A helical minibinder against an Rrf2 family regulator

The target was an Rrf2 family transcriptional regulator from Bacillota, possibly a single domain of the full protein. Its site was largely helical, a stretch of nonpolar side chains interspersed with charged ones, and included the loop at the amino terminus.

Target sequence: MFSSKLSTAVHILLYIEEYEQEEKITSEVLADTTGVNAVNIRKILGKLKKAQLVSVKPGVGGSYLAKKPDEITLKMIFQAVEESDHTLFKMHEHPNVNCPVGRSIKDVFDRRLEKIQVDMLSDMEAVKLSDLYQDMKKKLAKE

Starting binder, 63 residues: GESAAEKRRKRELRRQFFSTFIEEFMLELQRKHNPGIDKAAADRRLRELDERLHELAAELFAQ

Modelled complex:
């Protein structure tokens, strides 16, 4: 499973794409819509700003997309909020201290994890924020 | 006509819709790329999430 940082970042960016023209999007608004506390929202926003995916409107405040949605890939979001590619390995993390039962076969898992990571990053490069947004809007549409 | 209660309800429905959509997307990505995932359990959860998205969309339309 991916870390919650990626899921929260995608939620933030989709919300901004949908609502930036309708309201001032503060960290408090984003905390409310994501269900994630404002401290973590501000940390993720800081990473997104550093990666030039979001900006703040001078004077008025509020976050907006710094790039067009069709120029933002899922890979860019992942790299902005994950400090390394260790997020794939963190999918083994749980509340109990990690139990490295399979440590003796680490070399085999390392090679398979490398291929999985390469394949996943390639798919993430092909997924744009605009694609996710359009898929979301299609699911909201009615017949 | 809109009341404060109706606005709060609509905001909550939108929050649930975004969260459910993103959960479905992330699970689809993990189902494709995580060889350790229980595919049958993932497929069952994906169906539940899709059904929930339809329910939420219908409620949002009724607002």
């Amino acid at each position: 499973m991916f870390s919650s940082k990626l899921s929260t970042a995608v939620h933030i960016l989709l919300y901004i794409e949908e609502y930036e023209q309708e309201e001032k999007i503060t960290s408090e608004v984003l905390a409310d819509t994501t269900g994630v506390n404002a401290v973590n929202i501000r940390k993720i926003l800081g990473k997104l700003k550093k990666a030039q995916l979001v900006s703040v409107k001078p004077g008025v405040g509020g976050s907006y997309l710094a790039k067009k949605p069709d120029e933002i890939t899922l890979k860019m979001i992942f790299q902005a909020v994950e400090e390394s590619d260790h997020t794939l390995f963190k999918m083994h993390e749980h509340p109990n201290v990690n139990c490295p039962v399979g440590r003796s076969i680490k070399d085999v898992f390392d090679r398979r994890l490398e291929k999985i990571q390469v394949d996943m990053l390639s798919d993430m490069e092909a997924v744009k924020l605009s694609d996710l947004y359009q898929d979301m809007k299609k699911k909201l549409a009615k017949e | 006509g809109e009341s404060a209660a109706e606005k709060r309800r609509k905001r909550e429905l939108r929050r649930q819709f975004f969260s459910t959509f993103i959960e479905e997307f992330m699970l689809e990505l993990q189902r494709k790329h995580n060889p350790g995932i229980d595919k049958a359990a993932a497929d069952r959860r994906l169906r539940e999430l899709d059904e929930r998205l339809h329910e939420l969309a219908a409620e949002l339309f009724a607002q």

The binder's first helix laid F17, F18, F21, I22 and F25 against the site, while its second helix met target K139 and L140. Each trial made swaps in the template, meaning the best design so far. All structures and binding changes described here were computed, not measured.

In trial 1, R14F+F17I made predicted binding weaker. In the first helix, R14 had hydrogen-bonded to target Y19, which the phenylalanine only grazed. Isoleucine at 17 kept target M136 and L140 but lost K139. Binder R11 found new polar partners in target Y15 and E23, apparently too little to compensate.

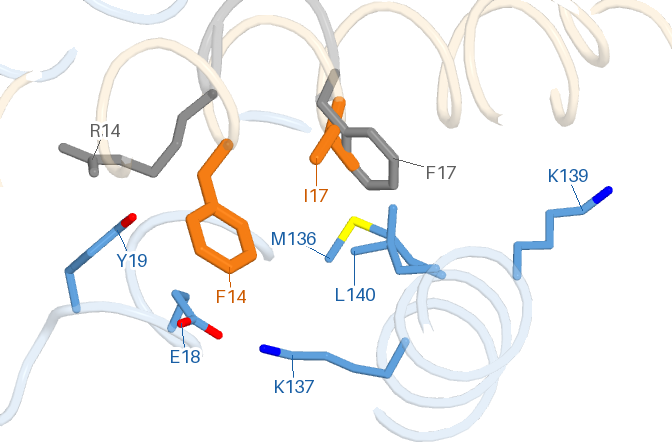
R14F+F17I beside target E18, Y19, M136, K137, K139 and L140, with old side chains gray, new ones orange and target residues blue. Throughout, dashed lines are the polar contacts of just the one model drawn; the text follows the consensus of the predictions, so the two can differ.

In trial 2, introducing S19A+H33Y raised the predicted affinity. At the end of the first helix, tyrosine kept the histidine's hydrogen bond to target D123 and exchanged contact with D119 for the nonpolar F2 and I116. Binder position 19 only brushed target H11, before and after. The larger ring plausibly explained the gain, though alanine also favors helices and neither swap was tested alone. Both entered the template.

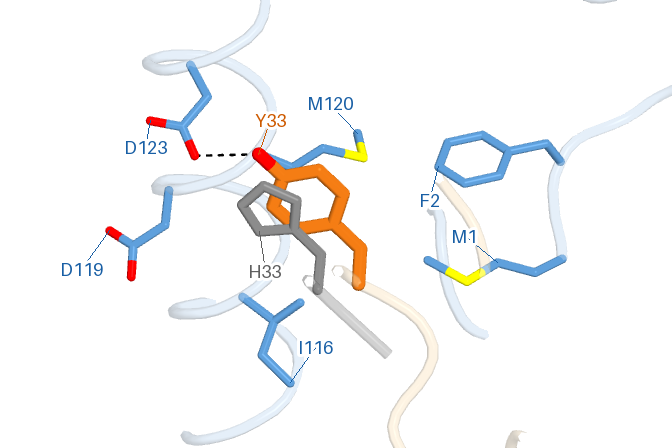
H33Y among target M1, F2, I116, D119, M120 and D123.

The F21N+E24D variant of trial 3 was predicted to be a far weaker binder. Midway along the first helix, F21 had rested against target L14, D135, M136 and K139; asparagine retained only M136 and a hydrogen bond to K139. Binder D24 still paired with that lysine, but D50 no longer did. Losing the ring's nonpolar surface probably cost most.

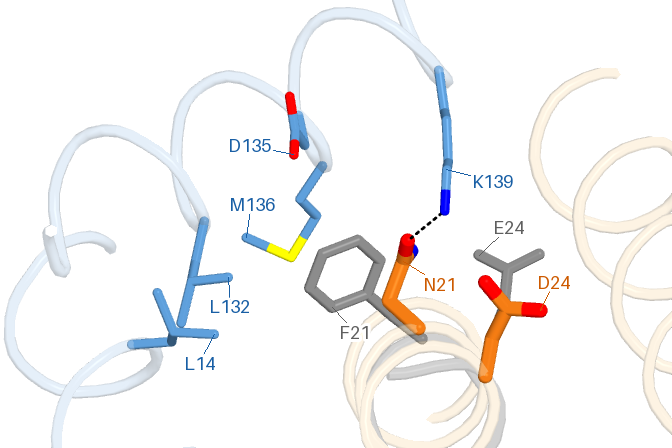
F21N+E24D near target L14, L132, D135, M136 and K139.

In trial 4, E24Q+Y33W left the modelled binding about the same, and the template stood. Glutamine reduced the salt bridge with target K139 to a hydrogen bond. Tryptophan lay against target M1, F2, D119, M120 and D123 without tyrosine's hydrogen bond, suggesting that a broad ring could serve here through packing alone.

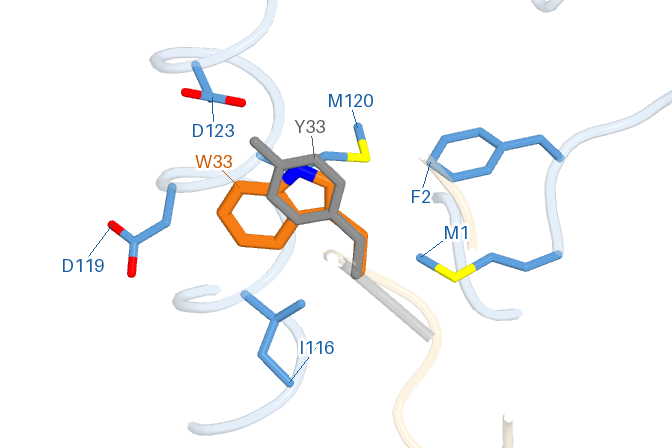
Y33W among target M1, F2, I116, D119, M120 and D123.

With A19D+E24L, in trial 5, the binder was predicted to rank below the template. Leucine gave up the salt bridge to target K139, while aspartate brought a charge to the fringe of target H11, T33 and T34 without finding a firm partner. Either change could have been responsible.

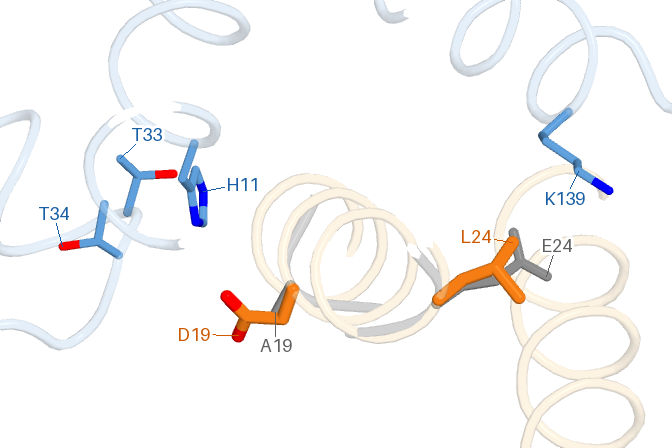
A19D+E24L with target H11, T33, T34 and K139.

In trial 6, Q30Y+N34R made computed binding much weaker. Position 30, late in the first helix, still touched target M1 and F2 and even gained a hydrogen bond to the F2 backbone. Position 34, in the binder's connecting loop, stayed against target M1. These contacts did not explain the drop.

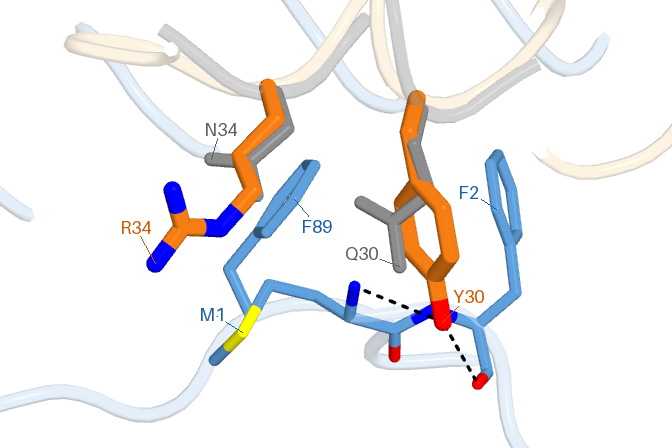
Q30Y+N34R beside target M1, F2 and F89.

Introducing F21M+L53E in trial 7 sharply lowered the expected affinity. In the template, F21 and the second helix's L53 both leaned on target K139, with F21 also covering L14, D135 and M136. The variant could not be placed reliably on the target, so its contacts were unknown. Replacing a rigid ring with a flexible chain and a leucine with a charge may have disrupted this nonpolar cluster.

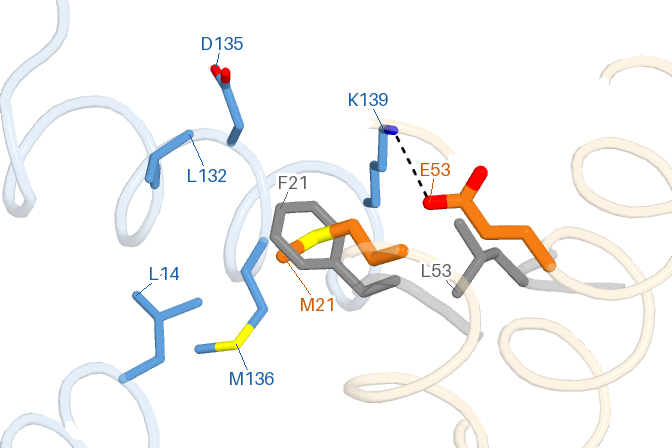
F21M+L53E with target L14, L132, D135, M136 and K139.

The R14M+Q30E variant of trial 8 was a stronger binder in the prediction. Methionine left target Y19 for a nonpolar contact with L140. Glutamate kept glutamine's packing against target M1 and F2 and added hydrogen bonds to the backbone of both. A carboxylate suits the exposed backbone donors at the start of a chain, though either swap might have supplied the gain. Both were carried forward.

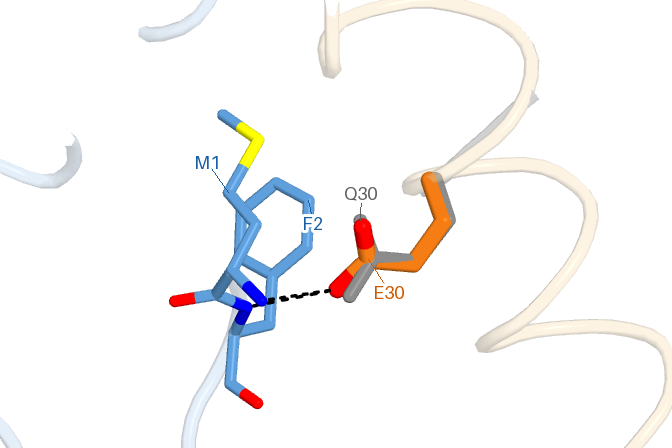
Q30E beside target M1 and F2.

In trial 9, L29M+R47A made no clear difference to predicted binding and was not kept. In the first helix, methionine reached beyond leucine's partner, target F2, to L74 and M124, while binder P35 lost target F89. Position 47, in the second helix, had no lasting contact in either form. The longer reach brought no evident benefit.

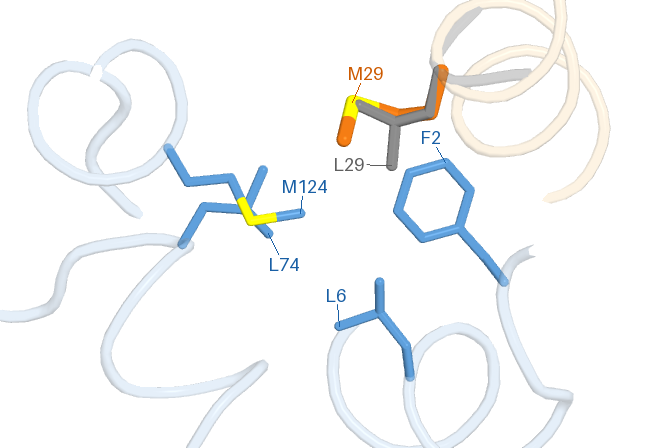
L29M among target F2, L6, L74 and M124.

With F18I+H54K, in trial 10, the binder fell below the template in predicted affinity. F18 had spanned target H11, L14, Y15, E18, Y19 and M136, of which isoleucine reached only H11 and M136. Binder position 54 made no steady contact before or after. The lost ring was the more visible cause, but an indirect effect of H54K could not be excluded.

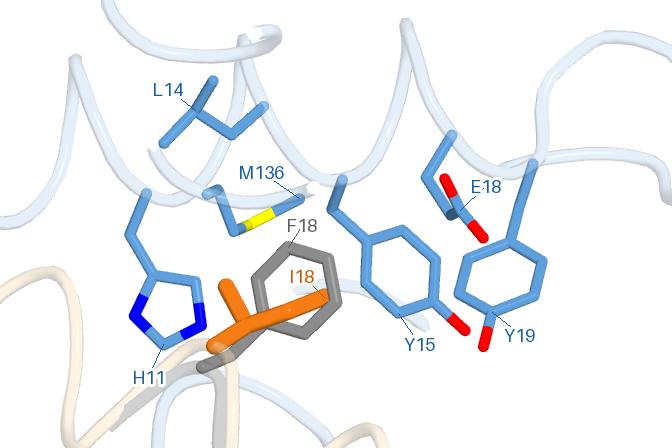
F18I among target H11, L14, Y15, E18, Y19 and M136.

In trial 11, I22F+L53Y made modelled binding far weaker. Phenylalanine at 22 kept target S7, V10 and H11 and added L14, but binder F18, a helical turn away, lost target L14 and Y15, and binder R15 lost target T33. Tyrosine at 53 met target K139 as leucine had. The new ring at 22 may have crowded its neighbor out of place.

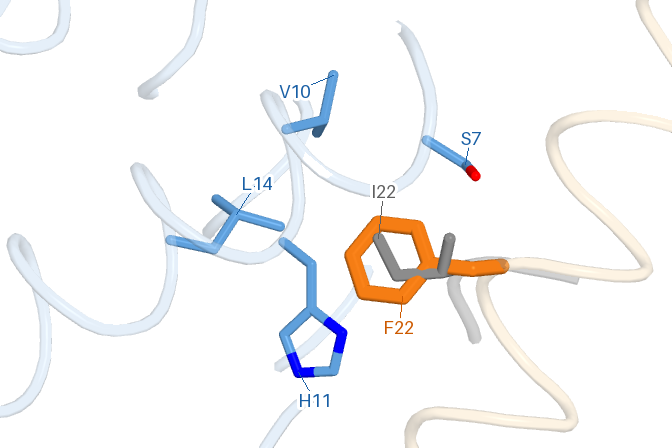
I22F against target S7, V10, H11 and L14.

Introducing R15K+L29M in trial 12 kept the predicted affinity about level. Lysine, in the first helix, preserved arginine's contact with target T33 and added a salt bridge to D32, while methionine again reached target L74 and M124. Surface salt bridges often barely repay the cost of shedding water, which may have applied here. The template was unchanged.

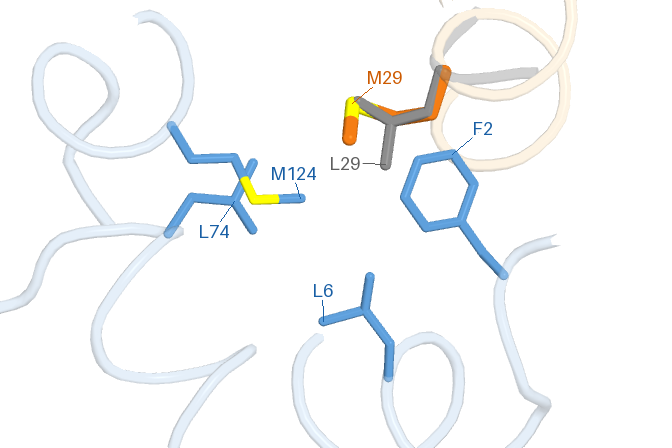
L29M with target F2, L6, L74 and M124.

The A19G+Y33A variant of trial 13 was computed to be a weaker binder. Alanine at 33 retained only target F2, losing M1, I116, M120 and the hydrogen bond to D123. Binder E30 also lost its bonds to the target backbone. Glycine at 19 still skimmed target H11. The missing ring probably mattered, although glycine may also have loosened the helix.

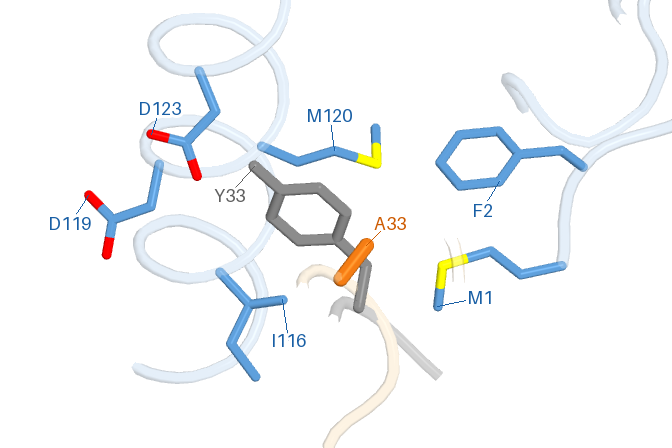
Y33A among target M1, F2, I116, D119, M120 and D123.

In trial 14, F17M+F21I made the design bind far worse in the prediction. Methionine at 17 lost target M136 and K139, keeping L140, and isoleucine at 21 lost target L14 and D135. Both replacements were nonpolar, which suggested that this patch needed the breadth of aromatic rings as well as their hydrophobicity.

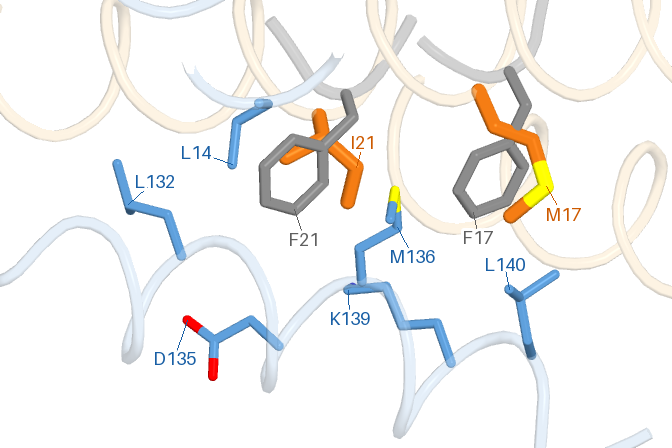
F17M+F21I near target L14, L132, D135, M136, K139 and L140.

With E2L+E6Q, in trial 15, the binder was predicted to rank alongside the template, which was retained. Both positions lay near the binder's amino terminus and had no persistent contact with the target before or after, so their charges presumably mattered little.

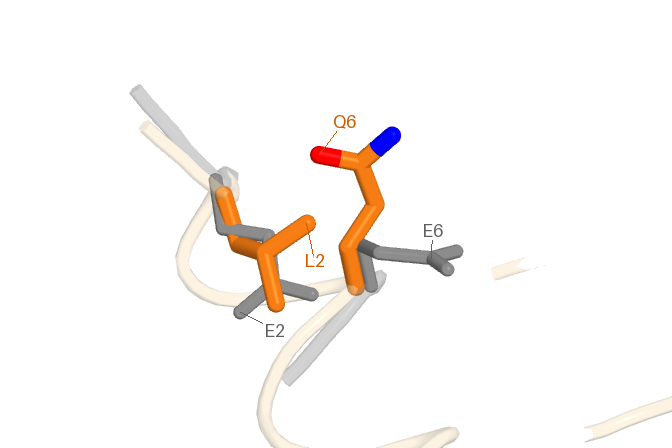
E2L+E6Q, with no target residue close enough to be drawn.

In trial 16, D50E+F61K left expected binding essentially unchanged and was not adopted. In the second helix, glutamate preserved aspartate's salt bridge to target K139, while position 61 moved from target L140 to E143. This helix seemed to tolerate both a longer acid and the loss of a ring near its end.

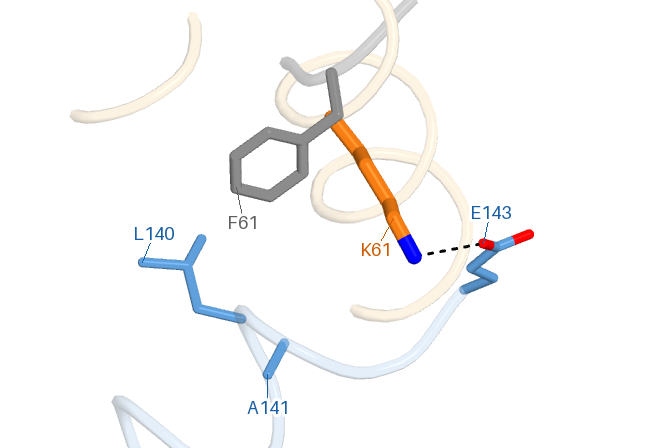
F61K beside target L140, A141 and E143.

Introducing R15K+F18I in trial 17 roughly maintained the predicted affinity, and the template stayed. Isoleucine kept only target M136 from the ring's broad footprint. Lysine again paired with target D32, binder R11 gained target Y19 and a salt bridge to E22, and binder M14 reached target E18. These gains may have offset the loss, or H54K may have contributed to the decline in trial 10.

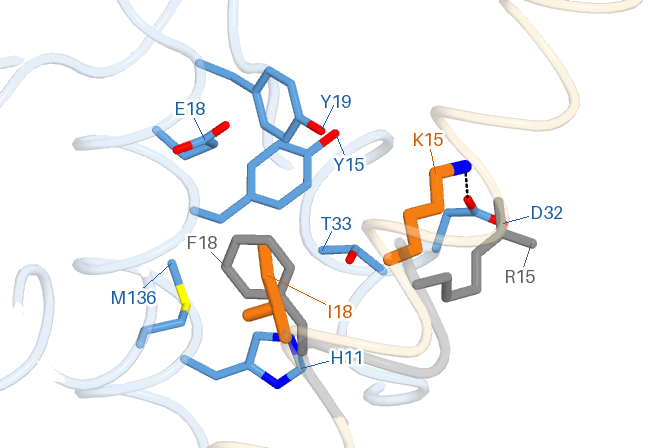
R15K+F18I with target H11, Y15, E18, Y19, D32, T33 and M136.

The best design was therefore the template from trial 8, carrying R14M+S19A+Q30E+H33Y. It was predicted to bind better than the starting design, and its interface was modelled with confidence.

Final binder: GESAAEKRRKRELMRQFFATFIEEFMLELERKYNPGIDKAAADRRLRELDERLHELAAELFAQ

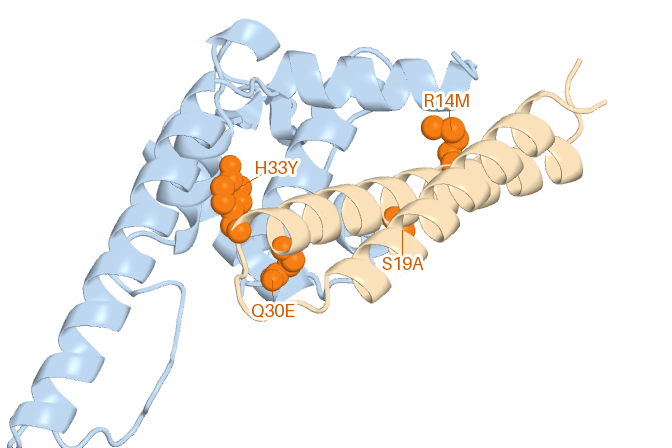
The whole final complex, with the target pale blue, the binder pale orange and the side chains that differ from the start as orange spheres.

Because swaps came in pairs, the preferences of single positions remained inferences. The predictions favored a nonpolar face on the binder's first helix, with phenylalanines at 17 and 21 over target M136 and K139, a compact isoleucine at 22, and the untested F25 and M26 alongside. F18 was the safer choice at its position, though replaceable in one setting. Toward the target's amino terminus, they favored glutamate at 30, which arrived with methionine at 14, and a large aromatic at 33 against target F2, M120 and D123. Acids at binder positions 24 and 50 suited target K139, with glutamine tolerated at 24. The changes to avoid were those in the poorest variants: any tested replacement of F21, added bulk at 22 and 53 together, and Q30Y+N34R.